# Fitting a minibinder to ribosome-binding factor A

An aspartate in a loop marks the middle of this site on ribosome-binding factor A, from a bacterium of the PVC group. It lies between the target's strands and a helix that mixes greasy and acidic side chains. The binder is a 66-residue protein with two helices. All structures and binding outcomes described here are predicted, and none is measured.

Target sequence: MSIDRLERVNALLRREIAEAVPTVMSNEGIDCAAVTITQVRVARNLRNATVSVSILGHERERGAMMRKLAHRHAEFQRLINRDMKLKYTPVLHFVLDPSIEKGDHILDILDKLPPLPDAADDPSPANSADVDEEG

Starting binder: DPGLTLAERERRWLYRVRARHLRHRALERLARKGFPAEDPSDLPPEARAAFDLAMELFREEFEAEQ

Each round mutates the running best, initially the starting binder, and is judged against it.

## Round 1: glutamine in place of Glu10, serine in place of Val17, asparagine in place of Arg18

Predicted affinity following these mutations turns out far lower. The original residues form salt bridges with target Arg14 and Asp97 and cover target Thr36 and Thr38. Neutral polar replacements plausibly sacrifice both charge pairing and packing, but the variant cannot be placed reliably, and no single mutation can be blamed.

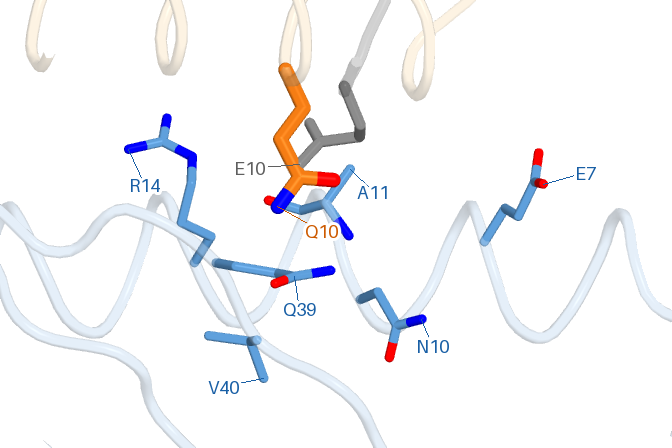
Glutamine (orange) in place of Glu10 (gray), with target residues including Ala11 and Arg14 in blue. Throughout, dashed lines are the polar contacts of just the one model drawn; the description keeps to bonds found in a majority of the models.

## Round 2: methionine in place of Gly34, leucine in place of Ala50, tryptophan in place of Glu61

This trio seems to diminish predicted affinity sharply. Beforehand, Gly34 grazes target Leu116, Ala50 meets target Leu113, and Glu61 rests against target Ile106. The larger replacements may crowd the interface, though the modelled pose is too uncertain to tell.

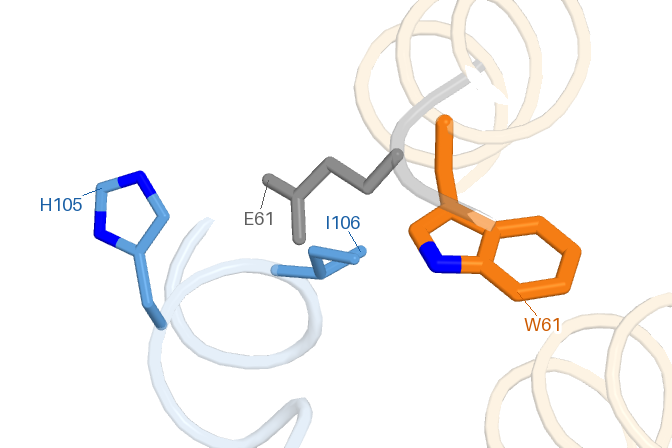
Tryptophan in place of Glu61, overlaid on the earlier pose beside target His105 and Ile106.

## Round 3: tyrosine in place of Trp13, serine in place of Glu46

Against the running best, the computed outcome for this pair is a gain. In the first helix, Trp13 simply leans on target Arg14. Tyrosine keeps that contact, reaches target Thr38, and hydrogen-bonds to Arg14 and the backbone of target Ile37. In the second helix, Ser46 meets target Leu116, where glutamate only brushes Leu113. The new hydrogen bonds offer a likely explanation, but neither mutation is tested alone. Both carry forward.

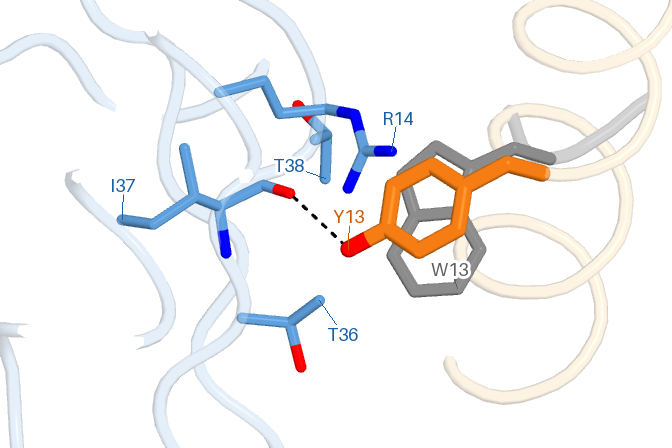
Tyrosine in place of Trp13, near target Arg14, Ile37 and Thr38.

## Round 4: glutamate in place of His24, glutamine in place of Ser46

Modelled affinity following these mutations is essentially unchanged. Glutamate lies against target Leu56 as histidine does, while Gln46 loosens the contact with target Leu116. Neither is kept.

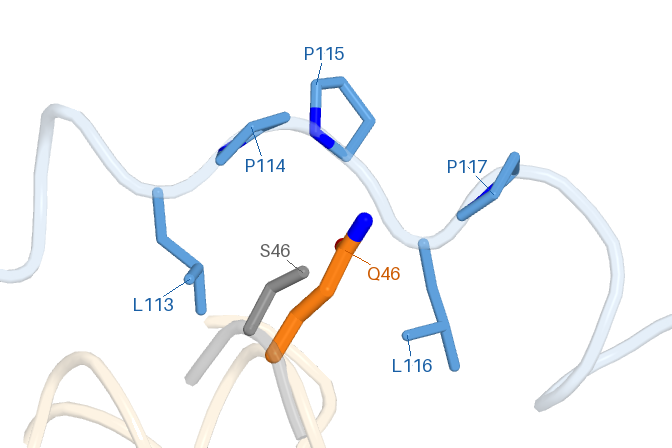
Glutamine in place of Ser46, beside target Leu113 through Pro117.

## Round 5: methionine in place of His24

Methionine seems to leave predicted affinity intact. It too rests on target Leu56, suggesting that quite different side chains can supply this contact. His24 stays.

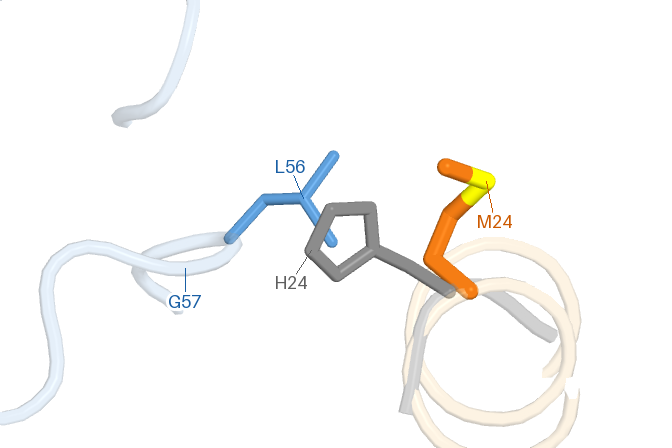
Methionine in place of His24, near target Leu56 and Gly57.

## Round 6: tyrosine in place of Arg29

The predicted outcome for this mutation is a large gain over the running best. Arg29, late in the first helix, forms salt bridges with target Asp104, Asp108 and Asp111. Tyrosine gives these up, stays against target Leu110 and Asp111, and hydrogen-bonds to both backbones and the Asp111 side chain. A rigid ring with a hydroxyl may fit better here than a flexible charge, even on an acidic surface. Tyr29 carries forward.

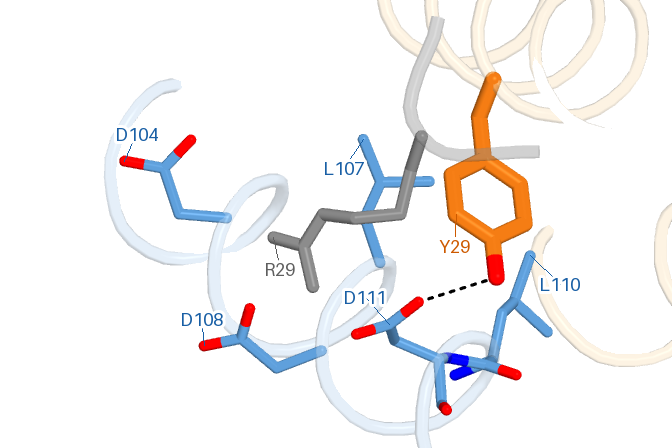
Tyrosine in place of Arg29, with target Asp104, Asp108, Leu110 and Asp111.

## Round 7: asparagine in place of Leu14

Computed affinity following this mutation turns out much lower. Leucine covers Thr38 and Gln39 on a target strand, whereas the polar asparagine scarcely reaches Thr38. Binder Arg18 also loses its salt bridge to target Asp97, so the leucine may support its neighbor as well.

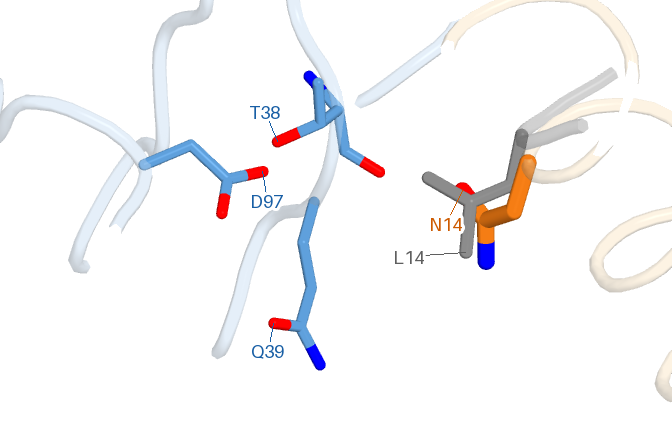
Asparagine in place of Leu14, near target Thr38, Gln39 and Asp97.

## Round 8: arginine in place of Tyr29, isoleucine in place of Glu61

Together these seem to diminish modelled affinity. The pose shifts, arginine pairs with target Asp108 and Asp111, and Ile61 meets target Ile106, where glutamate only skims Lys102. Losing tyrosine's hydrogen bonds is a cause consistent with round 6, although isoleucine may contribute.

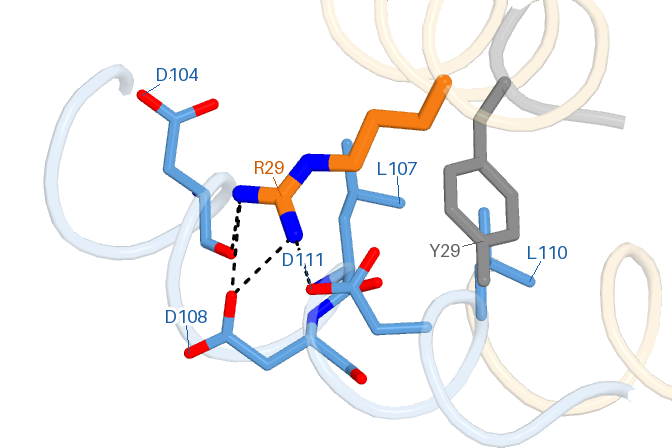
Arginine in place of Tyr29, with target Leu107, Asp108 and Asp111.

## Round 9: tyrosine in place of Arg18

Relative to the running best, the predicted outcome is a heavy loss. Tyrosine still touches target Ser99, but exchanges the salt bridge to target Asp97 for a hydrogen bond. The substitution that helps at position 29 apparently removes a useful charge here.

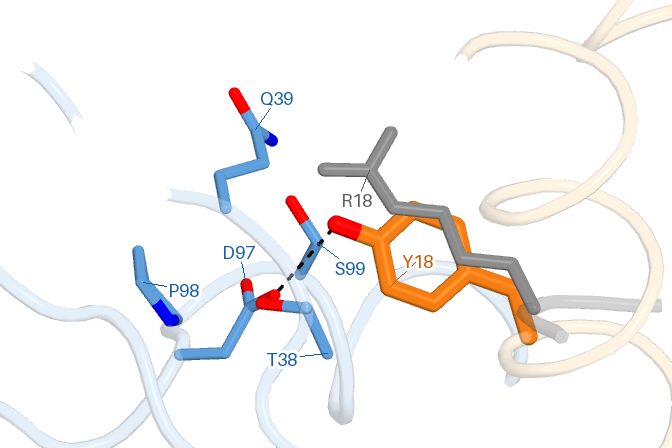
Tyrosine in place of Arg18, beside target Asp97 and Ser99.

## Round 10: histidine in place of Arg18

Predicted affinity with histidine turns out far lower. Shorter and mostly uncharged, it retains contact with target Ser99 but forms no salt bridge with target Asp97, again suggesting that the ion pair matters.

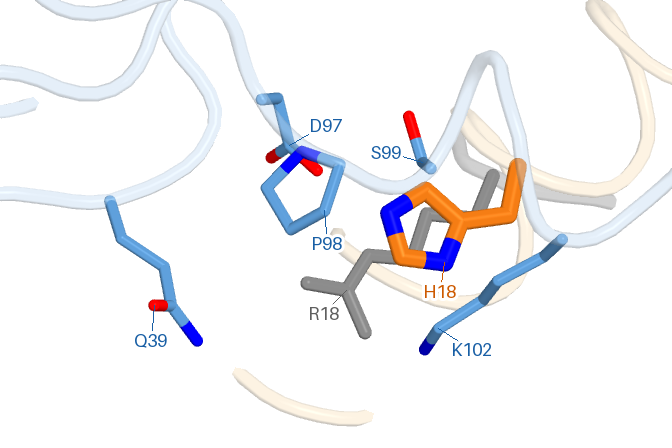
Histidine in place of Arg18, near target Asp97, Pro98 and Ser99.

## Round 11: tyrosine in place of Lys33

This mutation seems to reduce computed affinity greatly. Lysine, at the end of the first helix, pairs with target Asp111, which the neutral ring hardly contacts. The missing salt bridge is the probable cause, perhaps compounded by binder Glu28 approaching the like charge of target Glu59.

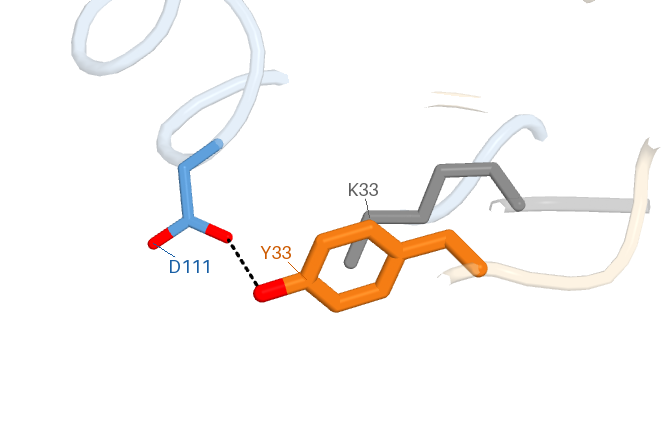
Tyrosine in place of Lys33, beside target Asp111.

## Round 12: isoleucine in place of both Tyr29 and Phe35, tryptophan in place of Ala47

The modelled outcome, compared with the running best, is a large loss. Ile29 touches target Leu107 and Asp111 without tyrosine's hydrogen bonds. In the binder's loop, Ile35 loses phenylalanine's hold on target Leu116, Pro117 and Asp118. Trp47 adds packing against target Leu113 and Leu116, evidently too little to compensate.

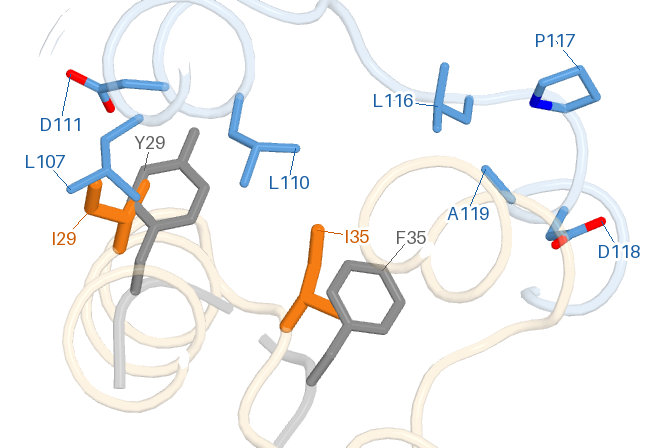
Isoleucines in place of Tyr29 and Phe35, with target Leu107, Asp111 and Leu116.

## Round 13: alanine in place of Tyr29, tyrosine in place of Ala54

Expected affinity following this pair is much lower. Ala54 touches only target Leu110, while Tyr54 spreads across target Gly103, His105, Ile106 and Ile109. However, the pose shifts, Ala29 lacks the old hydrogen bonds, and binder Arg25 and Lys33 lose their salt bridges. The new packing may come at the expense of these contacts.

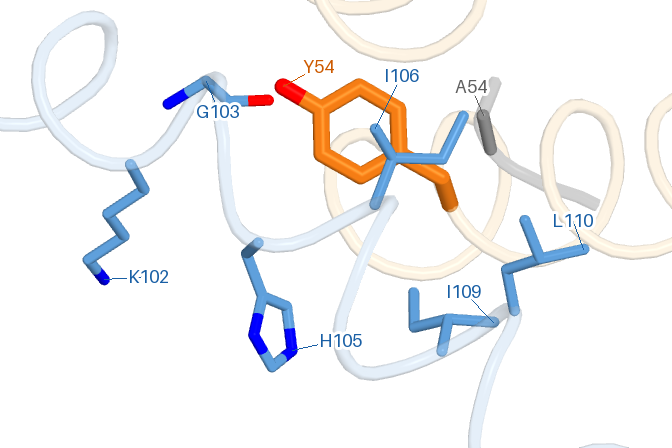
Tyrosine in place of Ala54, near target Gly103, His105, Ile106 and Ile109.

## Round 14: tyrosine in place of Phe35, glutamate in place of Ser46

These mutations seem to weaken predicted binding severely. Both positions leave target Pro117 for Leu113, and Tyr35 hydrogen-bonds to the backbone of target Pro114. In the altered pose, binder Tyr29 loses its bonds to the target backbone, which may outweigh the addition.

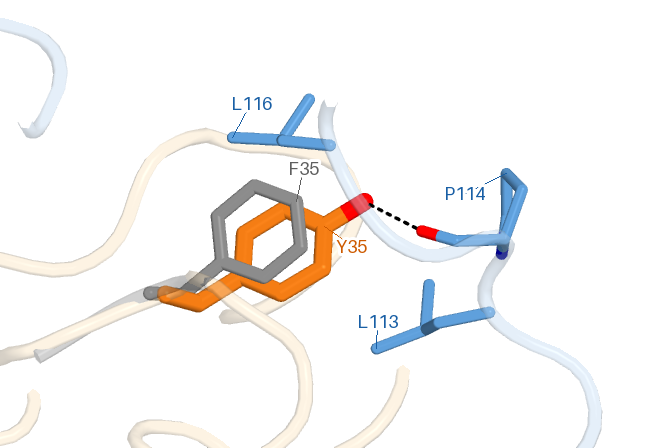
Tyrosine in place of Phe35, with the old binder overlaid on the new pose near target Leu113, Pro114 and Leu116.

## Round 15: glutamine in place of Tyr13, leucine in place of Arg18

Set against the running best, the computed outcome is a steep loss. Gln13 only grazes target Arg14, without the ring's packing or hydrogen bonds, and Leu18 cannot pair with target Asp97. Either change could be costly.

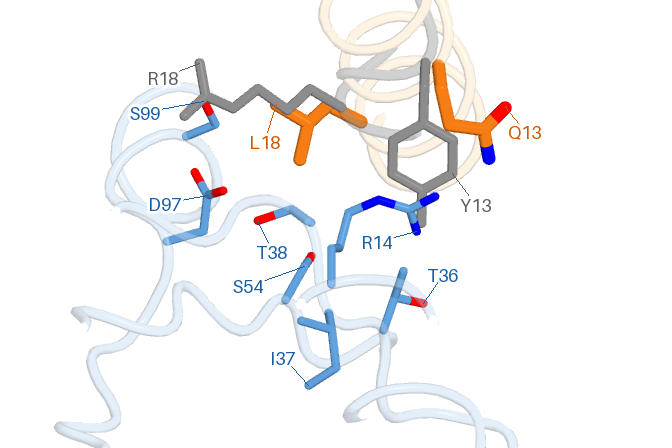
Glutamine in place of Tyr13 and leucine in place of Arg18, with target Arg14, Ile37 and Asp97.

## Round 16: valine in place of Ala7, leucine in place of Phe35

Modelled affinity following these mutations turns out far lower. Val7 makes fuller contact with target Glu7, but Leu35 keeps only target Leu116, releasing Pro117 and Asp118. Binder Tyr29 again loses its bonds to the target backbone. Phenylalanine's broad ring may help seat this end of the binder.

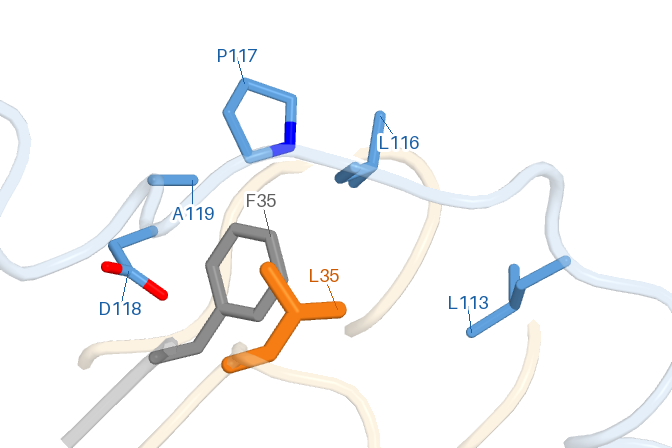
Leucine in place of Phe35, beside target Leu116, Pro117 and Asp118.

## Round 17: methionine in place of Ala7, lysine in place of Arg18

This pair seems to cut predicted affinity drastically. Met7 settles against target Glu7, which alanine merely brushes. Lysine keeps the positive charge yet misses target Asp97, suggesting that arginine's reach and forked tip matter too, although methionine's effect cannot be separated.

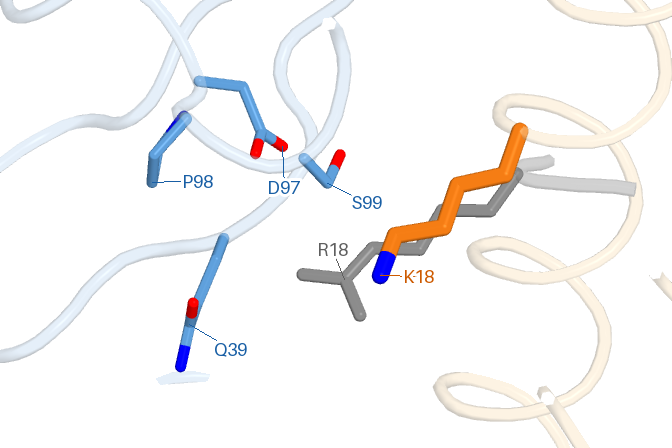
Lysine in place of Arg18, near target Asp97 and Ser99.

## Round 18: phenylalanine in place of Leu22, glutamine in place of Arg25, arginine in place of Glu28

The predicted outcome for these first-helix mutations is a gain on the running best. Phe22 lies against target Gly103, Ile106 and Leu107, a surface leucine scarcely reaches. Gln25 keeps the hydrogen bond to the backbone of target Ile100 and replaces a salt bridge to target Asp104 with a hydrogen bond. Arg28 pairs with target Glu59, where glutamate has no stable partner. Fuller packing and complementary charge probably help, though their shares are unknown. All three are kept.

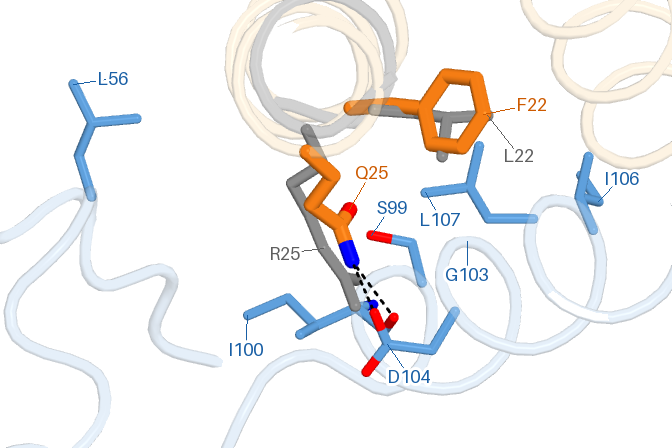
Glutamine in place of Arg25 and phenylalanine in place of Leu22, with target Ile100, Gly103, Asp104, Ile106 and Leu107.

## The resulting binder

The round 18 design is the best overall and is predicted to bind far better than the start. It carries Tyr13, Phe22, Gln25, Arg28, Tyr29 and Ser46.

Final binder: DPGLTLAERERRYLYRVRARHFRHQALRYLARKGFPAEDPSDLPPSARAAFDLAMELFREEFEAEQ

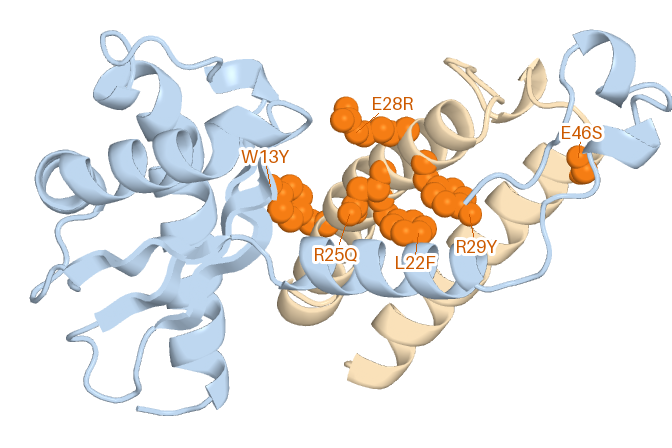
The final complex, with the target pale blue, the binder pale orange and the mutated side chains as orange spheres.

## What this target wants

The predictions favor an interface carried mainly by the binder's first helix. Single mutations give the firmest evidence: leucine at 14 to cover target Thr38 and Gln39, arginine at 18 to reach target Asp97, and tyrosine at 29 with lysine at 33 to engage target Asp111 through packing, hydrogen bonding and charge.

Combined mutations suggest a hydrogen-bonding ring at 13 beside target Arg14, a large hydrophobe at 22 over target Gly103, a hydrogen-bond donor at 25, a positive charge at 28 facing target Glu59, and phenylalanine at 35 against target Leu116. Binder position 24 tolerates varied chemistry.

The predictions disfavor replacing Arg18, removing the charge at 33, or putting a small polar residue at 14. They also caution against adding bulk to the second helix or altering Phe35, since every variant that enlarges an alanine there or replaces that ring fares worse, albeit alongside other mutations.